The surface this antibody Fv covers combines a phenylalanine-rich loop, largely hydrophobic strands and a few charged side chains. It belongs to an Fe-S oxidoreductase from Bacillales, possibly a single domain of it. Every structure and outcome here is computed, and none is measured in an assay.

The target: MKFEIDEDAKQWIQSKGGQLMVKIVGVNACCAPGVQELLTLVGKPKDIGNYYEFRVGGLLIYVQRHITRKEKLILKLSGFGFFKAISVKIV

The starting design: VH: QVQLVQSGAEVKKPGESLKISCKGSGYDITEGWIGWVRQKPGKGLEWVGIISAGDGDIRYSPSFQGLVTFSADKSSSTAYLQWSSLQASDTAIYYCARYHIFGSSLIAFVWGQGTTVTVSS VL: QSVLTQPPSASGTPGQRVTISCSGGSSNIGSNGVNWYQQLPATAPKLLIYNNNKRRSGVSDRFSGSKSGTSASLAISGLQSVDEADYFCAALDSSTEGYLFGGGTKLTVL

This is the structural model for those sequences.
Amino acid sequence: MKFEIDEDAKQWIQSKGGQLMVKIVGVNACCAPGVQELLTLVGKPKDIGNYYEFRVGGLLIYVQRHITRKEKLILKLSGFGFFKAISVKIV
Amino acid sequence: QVQLVQSGAEVKKPGESLKISCKGSGYDITEGWIGWVRQKPGKGLEWVGIISAGDGDIRYSPSFQGLVTFSADKSSSTAYLQWSSLQASDTAIYYCARYHIFGSSLIAFVWGQGTTVTVSS
Amino acid sequence: QSVLTQPPSASGTPGQRVTISCSGGSSNIGSNGVNWYQQLPATAPKLLIYNNNKRRSGVSDRFSGSKSGTSASLAISGLQSVDEADYFCAALDSSTEGYLFGGGTKLTVL
Repeated sequence: MKFEIDEDAKQWIQSKGGQLMVKIVGVNACCAPGVQELLTLVGKPKDIGNYYEFRVGGLLIYVQRHITRKEKLILKLSGFGFFKAISVKIV
Repeated sequence: QVQLVQSGAEVKKPGESLKISCKGSGYDITEGWIGWVRQKPGKGLEWVGIISAGDGDIRYSPSFQGLVTFSADKSSSTAYLQWSSLQASDTAIYYCARYHIFGSSLIAFVWGQGTTVTVSS
Repeated sequence: QSVLTQPPSASGTPGQRVTISCSGGSSNIGSNGVNWYQQLPATAPKLLIYNNNKRRSGVSDRFSGSKSGTSASLAISGLQSVDEADYFCAALDSSTEGYLFGGGTKLTVL
């Protein structure tokens, strides 16, 4: 799996402890169609066995096993102030 | 499935305190944000604010700053909305919601059923 | 403060197309993605449209969203009686670092 991470995204993840998880937000019948895509959360997953672990540029990135290893992930800092987050795109 | 289950209806008098709850089921609320929304009888939706339950960071709407307090209990996966002194104007339905950011869009994608708070003398 | 303005009501007959407008400013709709929520009577709101024009899974393709400048629009084609509800636009506001809801539009199906 390949990663492209913007410099400001790296610095932001480092400021939050240097760990990021990438997961699929599951489709529920009622709840989250827009988050069927990928989302990111700061930190280490509790269910570590469901994730691949990657060391990228001094970061630990946990990628949920349902995401194929052949993909490239582009990670960018998005949002502002309190609402900053890492956006993820598969290429 | 991911759900938010809120505590039951409350009938209170002005000056009383109140703490209502929002329990996450099917996920851990430390993963992301929980926000609160007020709806007065016959009125629209008002954003009360948001808490990052994992790290405890809080953002209140300016209209609610100093009027309410947010908290979260990680061990029970429960968020709380609290008043120290209720007023009749606090009579409303209060929703909690799970928020996610997608690009520049902050979405409330899972909603609790609401808690009706009635404050009357 | 920043405000998202919606018409207080809208109406149409079954089969018609109805649009609901949402007007804001550069610090909210102009810079950030717009969401649309539906609230049926006596129920919690639910997300229909997010990030301007993306439909939530399970939402009919009769619903569509758009944005131009500081204004957004929700369109409902093939209007049905089950579409009778309150509709709210929402967006982040960069200047207050808060989340705004529009005042809501009550849609009546005649």

Numbering is sequential along each chain. Binder residues are marked VH or VL, and all others are the target's. At the start, both chains gather around Phe80, Phe82 and Phe83, while VH Asp28 and VH Glu31 form salt bridges with Lys46 and Lys23. Each round is built on, and compared with, the best design so far.

Do VH Ser52Lys and VH Ile101Leu make the binder bind better? Yes, predicted binding goes up, and both are kept. The serine only grazed Phe82, whereas the lysine reaches far enough to lie against it and hydrogen-bond to its backbone. The leucine adds Lys84 to isoleucine's contacts with Phe83 and Ala85. The pose also shifts, so neither swap can claim the gain alone.

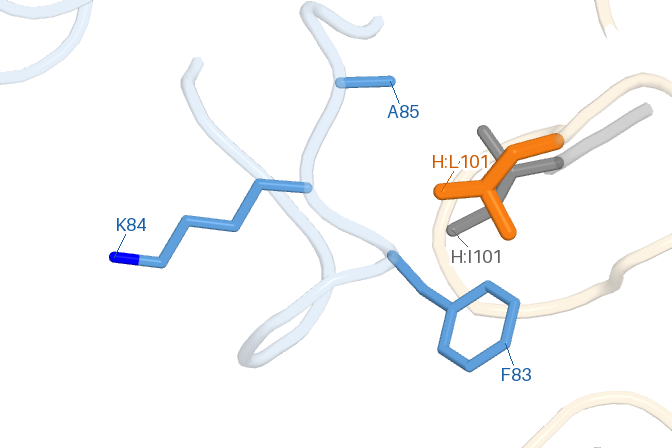
VH Ile101Leu beside Phe83, Lys84 and Ala85, with the old side chain gray, the new one orange and target residues blue. Throughout, dashed lines are the polar contacts of just the one model drawn; some don't hold up in repeat predictions, and the text doesn't count them.

How would you characterise the outcome of VH Phe109Tyr? Predicted binding improves, and the tyrosine stays. Phenylalanine touched Val25 and Val27, but tyrosine touches only Val25. The contacts don't explain the gain, though a more polar side chain may suit this spot.

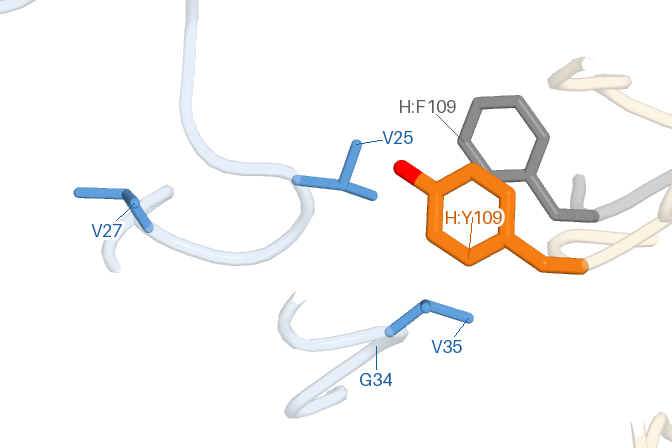
VH Phe109Tyr near Val25 and Val27.

What does VH Leu106Pro do? It severely impairs predicted binding and is dropped. Proline still meets Phe83, but VH Leu101 loses that ring and VH His100 loses Val25. Proline's constrained backbone may distort CDR-H3.

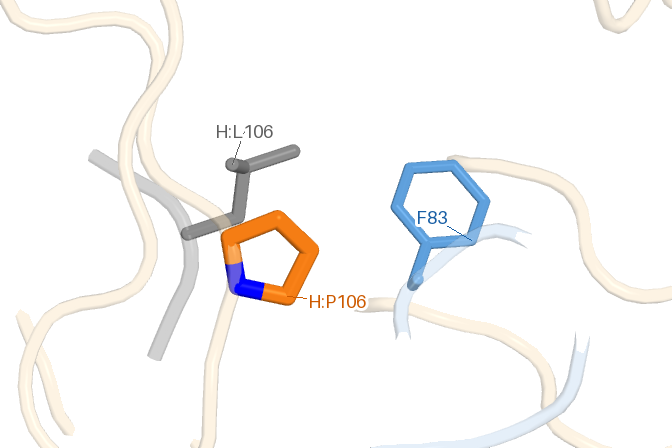
VH Leu106Pro beside Phe83.

Good or bad for binding: VH Glu31Leu, VH Lys52Arg and VL Ser57Ala? Bad, by prediction, so none is kept. The leucine trades a salt bridge with Lys23 for packing against Met21, Leu41 and Gly43. The arginine keeps the backbone bond to Phe82 but stops packing there and approaches the like-charged Lys16. Either could cost something, while VL position 57 makes only glancing contact before and after.

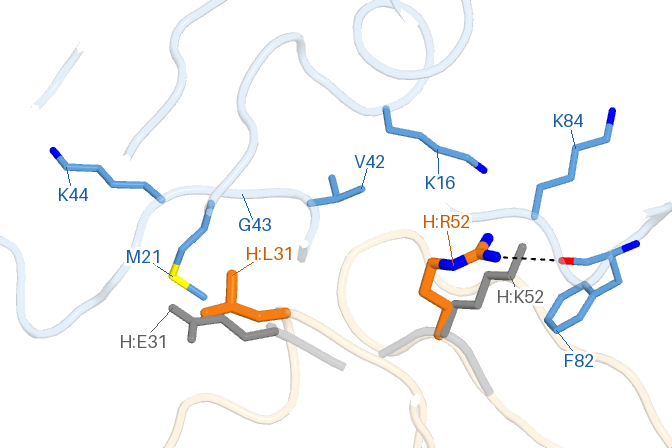
VH Glu31Leu and VH Lys52Arg near Lys16, Met21, Gly43 and Phe82, with the old binder laid onto the new pose.

Is the variant with VH Asp57Pro, VH Arg59Phe and VL Leu92Arg better, worse or the same? Far worse in the prediction, and it is discarded. The two original VH residues lay against Phe82, and VL Leu92 against Phe80 and Phe83. The variant has no reliable modelled pose, so we cannot say what replaces those contacts.

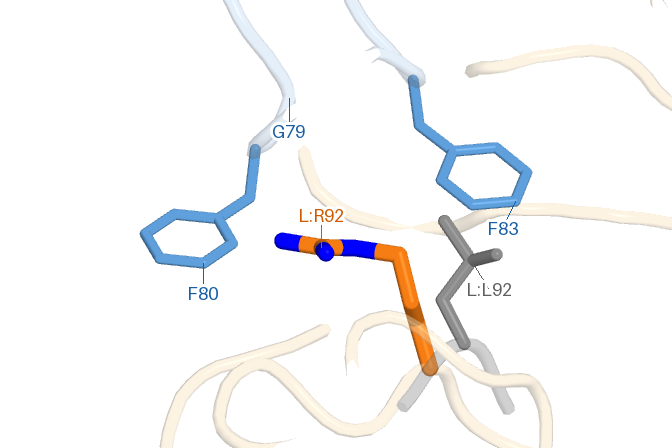
VL Leu92Arg with Gly79, Phe80 and Phe83.

Do VH Phe102Leu, VH Tyr109Met and VL Gly98Thr strengthen binding? No, predicted binding stays about the same, and we leave them behind. The leucine holds Val25 and exchanges Glu37 and Leu38 for Leu39, while the methionine moves from Val25 to Ala29. The threonine, like glycine, just brushes Phe83. This hydrophobic patch seems to accept some rearrangement.

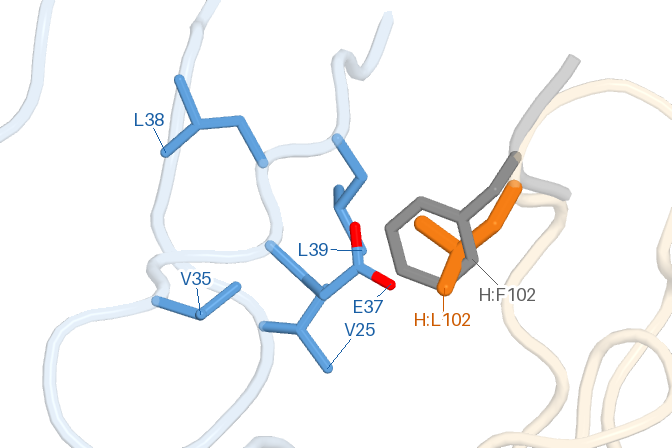
VH Phe102Leu among Val25, Glu37, Leu38 and Leu39.

What outcome follows from VH Arg59Tyr with VH Leu101Tyr? Predicted binding is impaired, and the pair is dropped. VH Tyr59 adds Phe83 to the existing Phe82 contact, but VH Tyr101 leaves Phe83 for Ser78 while keeping Ala85. VL Glu97 also loses its backbone bond to Phe82. Two new rings may crowd the loop.

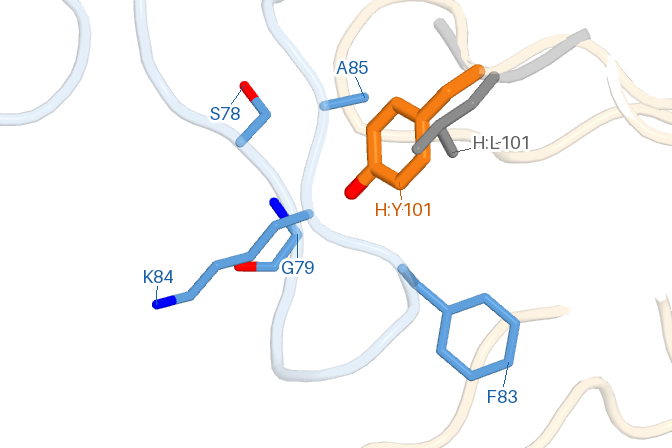
VH Leu101Tyr near Ser78, Phe83 and Ala85.

What do VH Arg59Lys, VL Leu92Met and VL Asp93Glu do to binding? They are predicted to impair it greatly, so none survives. These conservative swaps keep their partners: Phe82 for the lysine, Phe80 and Phe83 for the methionine, and a faint touch of Phe80 for the glutamate. Yet VH Lys52 loses both its packing and its hydrogen bond at Phe82, which may account for the drop.

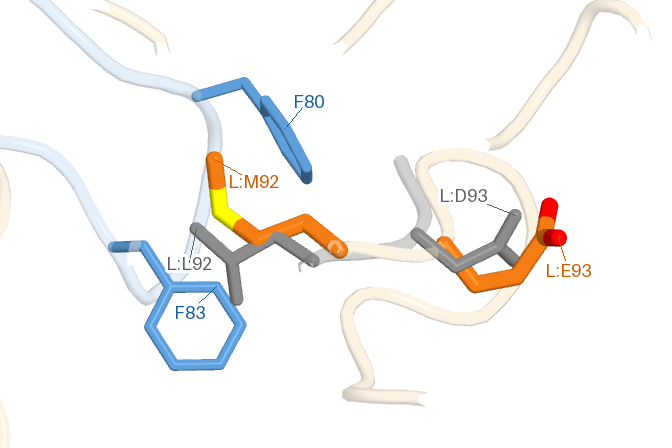
VL Leu92Met and VL Asp93Glu beside Phe80 and Phe83.

Are VH Phe102Val and VL Ser94Tyr good or bad for binding? Bad, as modelled, and both are set aside. The tyrosine meets Phe80 as serine did. The valine retains Glu37 but loses Val25 and Leu38, so it may be too short for a patch that leucine could still reach.

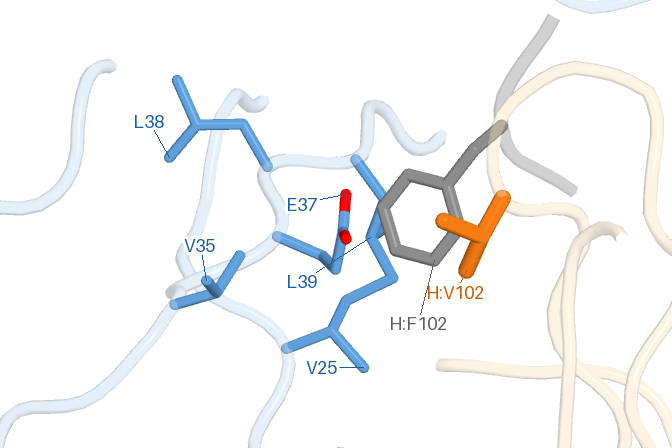
VH Phe102Val near Val25, Glu37 and Leu38.

Does the variant with VH Ile58Thr, VH Tyr109Glu and VL Gly33Ala bind better, worse or the same? Better, by prediction, and all three are carried forward. The glutamate rests against Val27 where tyrosine met Val25. VH position 58 still only skims Phe82, and VL position 33 still has no steady contact. The contacts don't explain this gain, but VH position 109 evidently needs no ring.

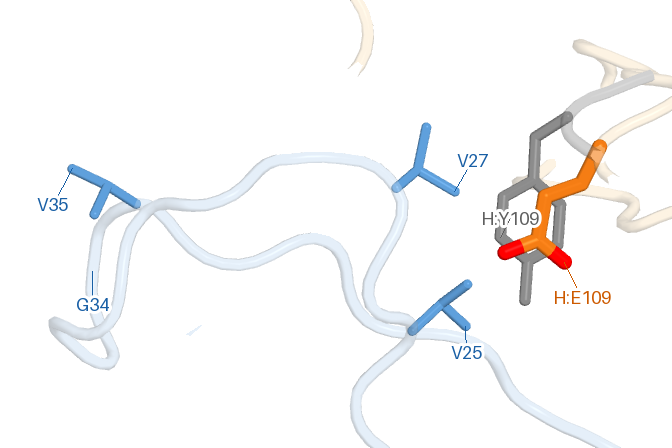
VH Tyr109Glu near Val25 and Val27.

Do VH Arg59Gly, VH Leu101Arg and VL Ser94Gly improve binding? No, it is predicted to weaken, and they are dropped. Lacking side chains, the glycines largely give up Phe82 and Phe80, respectively. The arginine replaces packing on Phe83 and Ala85 with a hydrogen bond to the Phe83 backbone, which apparently cannot repay all the lost packing.

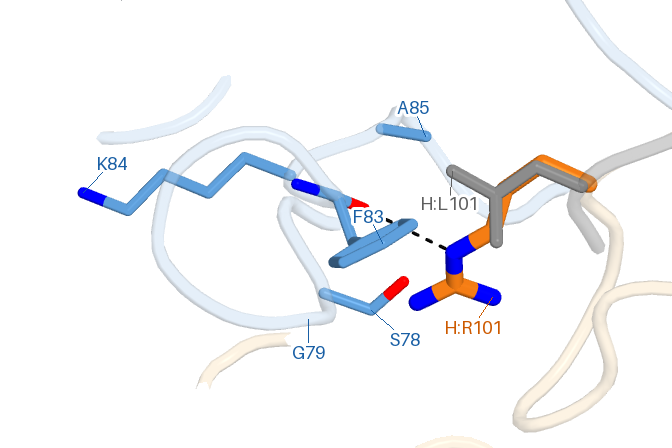
VH Leu101Arg near Phe83 and Ala85.

How should we describe the effect of VH Leu101Thr, VL Ser57Asp and VL Leu92Ser? Predicted binding is badly impaired, and none is kept. Both leucines give way to small polar residues that lose Phe83, probably leaving that ring poorly covered. The aspartate contacts Pro33 instead of making serine's backbone-to-backbone bond with Val27. The pose shifts, and contacts with Lys46 go too.

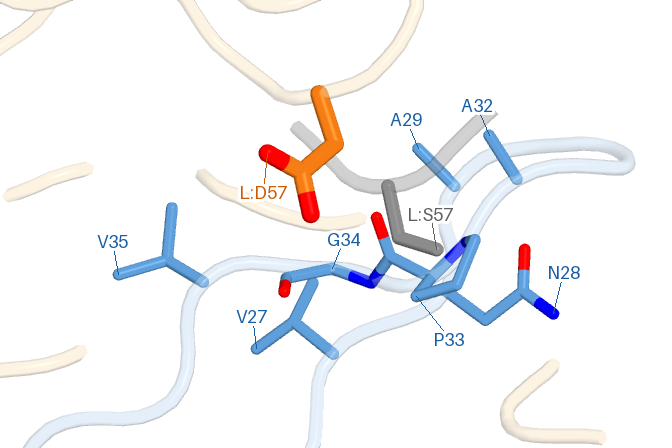
VL Ser57Asp near Val27 and Pro33.

What do VH Ile107Lys and VL Gly98Gln do? They impair predicted binding and are discarded. The lysine gains a salt bridge with Glu37 but abandons isoleucine's packing on Val27, and VH Phe102 loses Val25, Leu38 and Leu39. The glutamine remains marginal at Phe83. Those hydrophobic contacts seem worth more than the new charge pair.

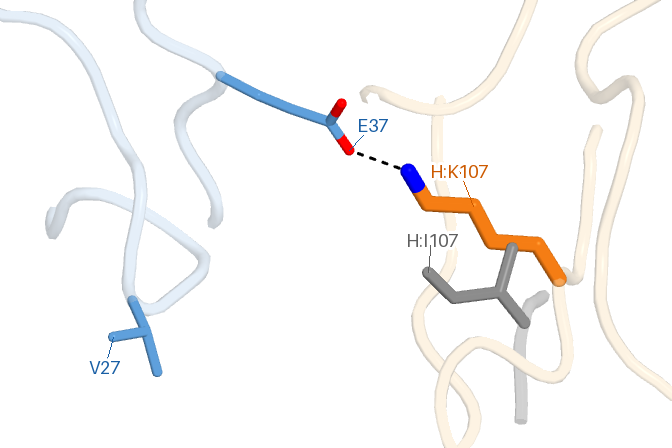
VH Ile107Lys with Val27 and Glu37.

Good or bad for binding: VL Asn32Arg? Neither, in the prediction, so asparagine stays. The longer arginine lies against Phe80, which asparagine hardly reached. An extra contact need not bring a gain.

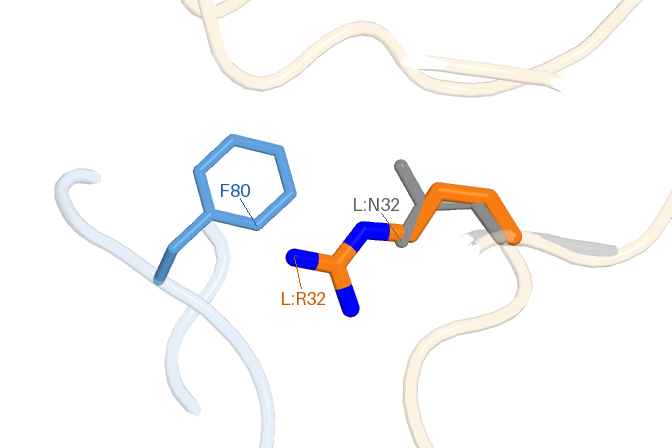
VL Asn32Arg beside Phe80.

Is the variant with VH Arg59Gln, VL Glu97Asp and VL Gly98Ser better, worse or the same? About the same, as computed, and it is not adopted. Glutamine keeps the Phe82 contact, suggesting that arginine's charge is dispensable. The shorter aspartate loses Phe80 and Phe83 but retains Gly81 and Phe82, including the backbone bond, which may matter more. The serine stays peripheral to Phe83.

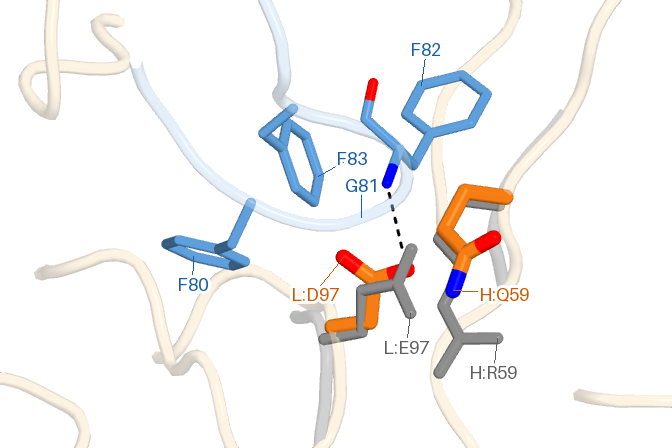
VL Glu97Asp and VH Arg59Gln along Phe80, Gly81, Phe82 and Phe83.

Do VH Glu31Asp, VH Leu106Ile and VL Gly98Asp make binding stronger? No, it is predicted to be far weaker, and all are dropped. VH Asp31 exchanges a backbone bond to Lys46 for a Lys23 salt bridge and contact with Leu41. The isoleucine nearly loses Phe83, and VH Leu101 lets go of it, as it did with proline at VH position 106. VL Asp98 sits at that ring's fringe, so poorer hydrophobic cover is a plausible cause.

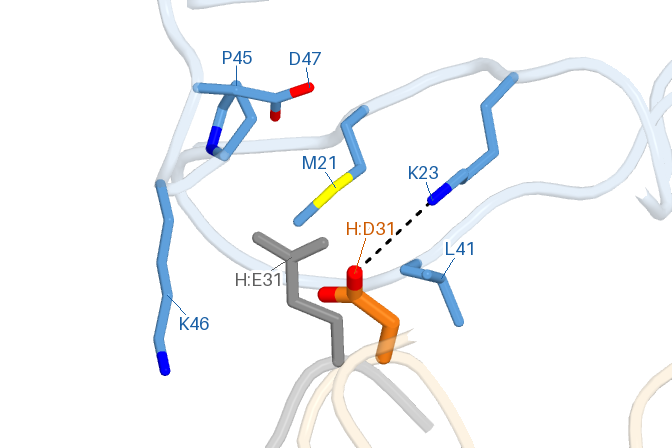
VH Glu31Asp near Lys23, Leu41 and Lys46.

What is the outcome of VL Arg56Lys with VL Ser94Asp? Predicted binding is essentially unchanged, so neither is taken up. The lysine stays loosely near Val27, now brushing Asn28 and Ala29 too, and the aspartate preserves serine's contact with Phe80. Both positions seem to tolerate these polar exchanges.

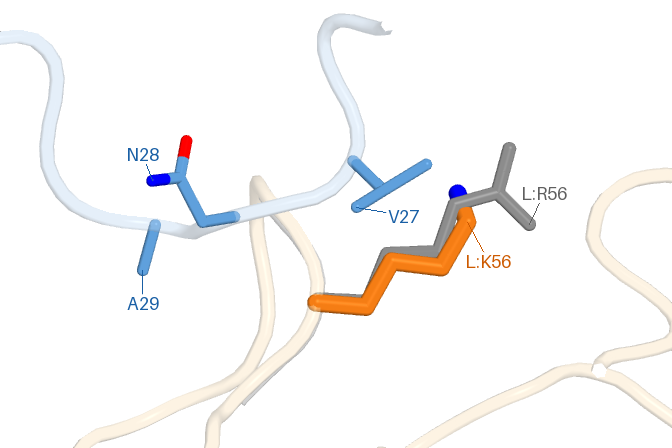
VL Arg56Lys near Val27, Asn28 and Ala29.

The best design overall carries VH Ser52Lys, VH Ile58Thr, VH Ile101Leu, VH Phe109Glu (by way of tyrosine) and VL Gly33Ala. It is predicted to bind far better than the start, with a confidently modelled interface.

Its sequence: VH: QVQLVQSGAEVKKPGESLKISCKGSGYDITEGWIGWVRQKPGKGLEWVGIIKAGDGDTRYSPSFQGLVTFSADKSSSTAYLQWSSLQASDTAIYYCARYHLFGSSLIAEVWGQGTTVTVSS VL: QSVLTQPPSASGTPGQRVTISCSGGSSNIGSNAVNWYQQLPATAPKLLIYNNNKRRSGVSDRFSGSKSGTSASLAISGLQSVDEADYFCAALDSSTEGYLFGGGTKLTVL

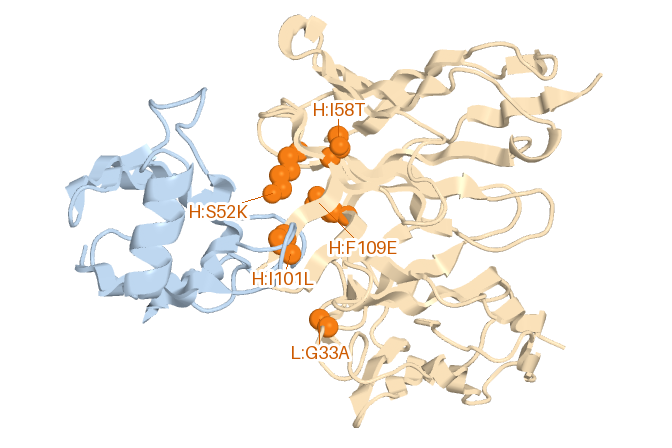
The whole final complex, with the target pale blue, the binder pale orange and side chains that differ from the start as orange spheres.

So what does this target want? The predictions favor a close hydrophobic fit around Phe83, from leucines at VH 101, VH 106 and VL 92 alongside VH Trp33, VH Trp47 and VH Ile50. Every variant replacing one of those leucines fares worse, although only VH Leu106Pro is tested alone. At Phe82, they favor backbone hydrogen bonds from VH Lys52 and an acidic residue at VL 97, with arginine or glutamine packing from VH 59.

Around Val25, Val27 and Leu39, the predictions favor phenylalanine or leucine at VH 102 and isoleucine at VH 107, while VH 109 accepts a polar side chain. At the edges, VH Asp28 and VH Glu31 engage Lys46, and VL Tyr50 and VL Lys54 engage Glu37. The predictions argue against proline at VH 106, against shrinking or charging the side chains that cover Phe83, and against giving up hydrophobic packing for a single new polar bond.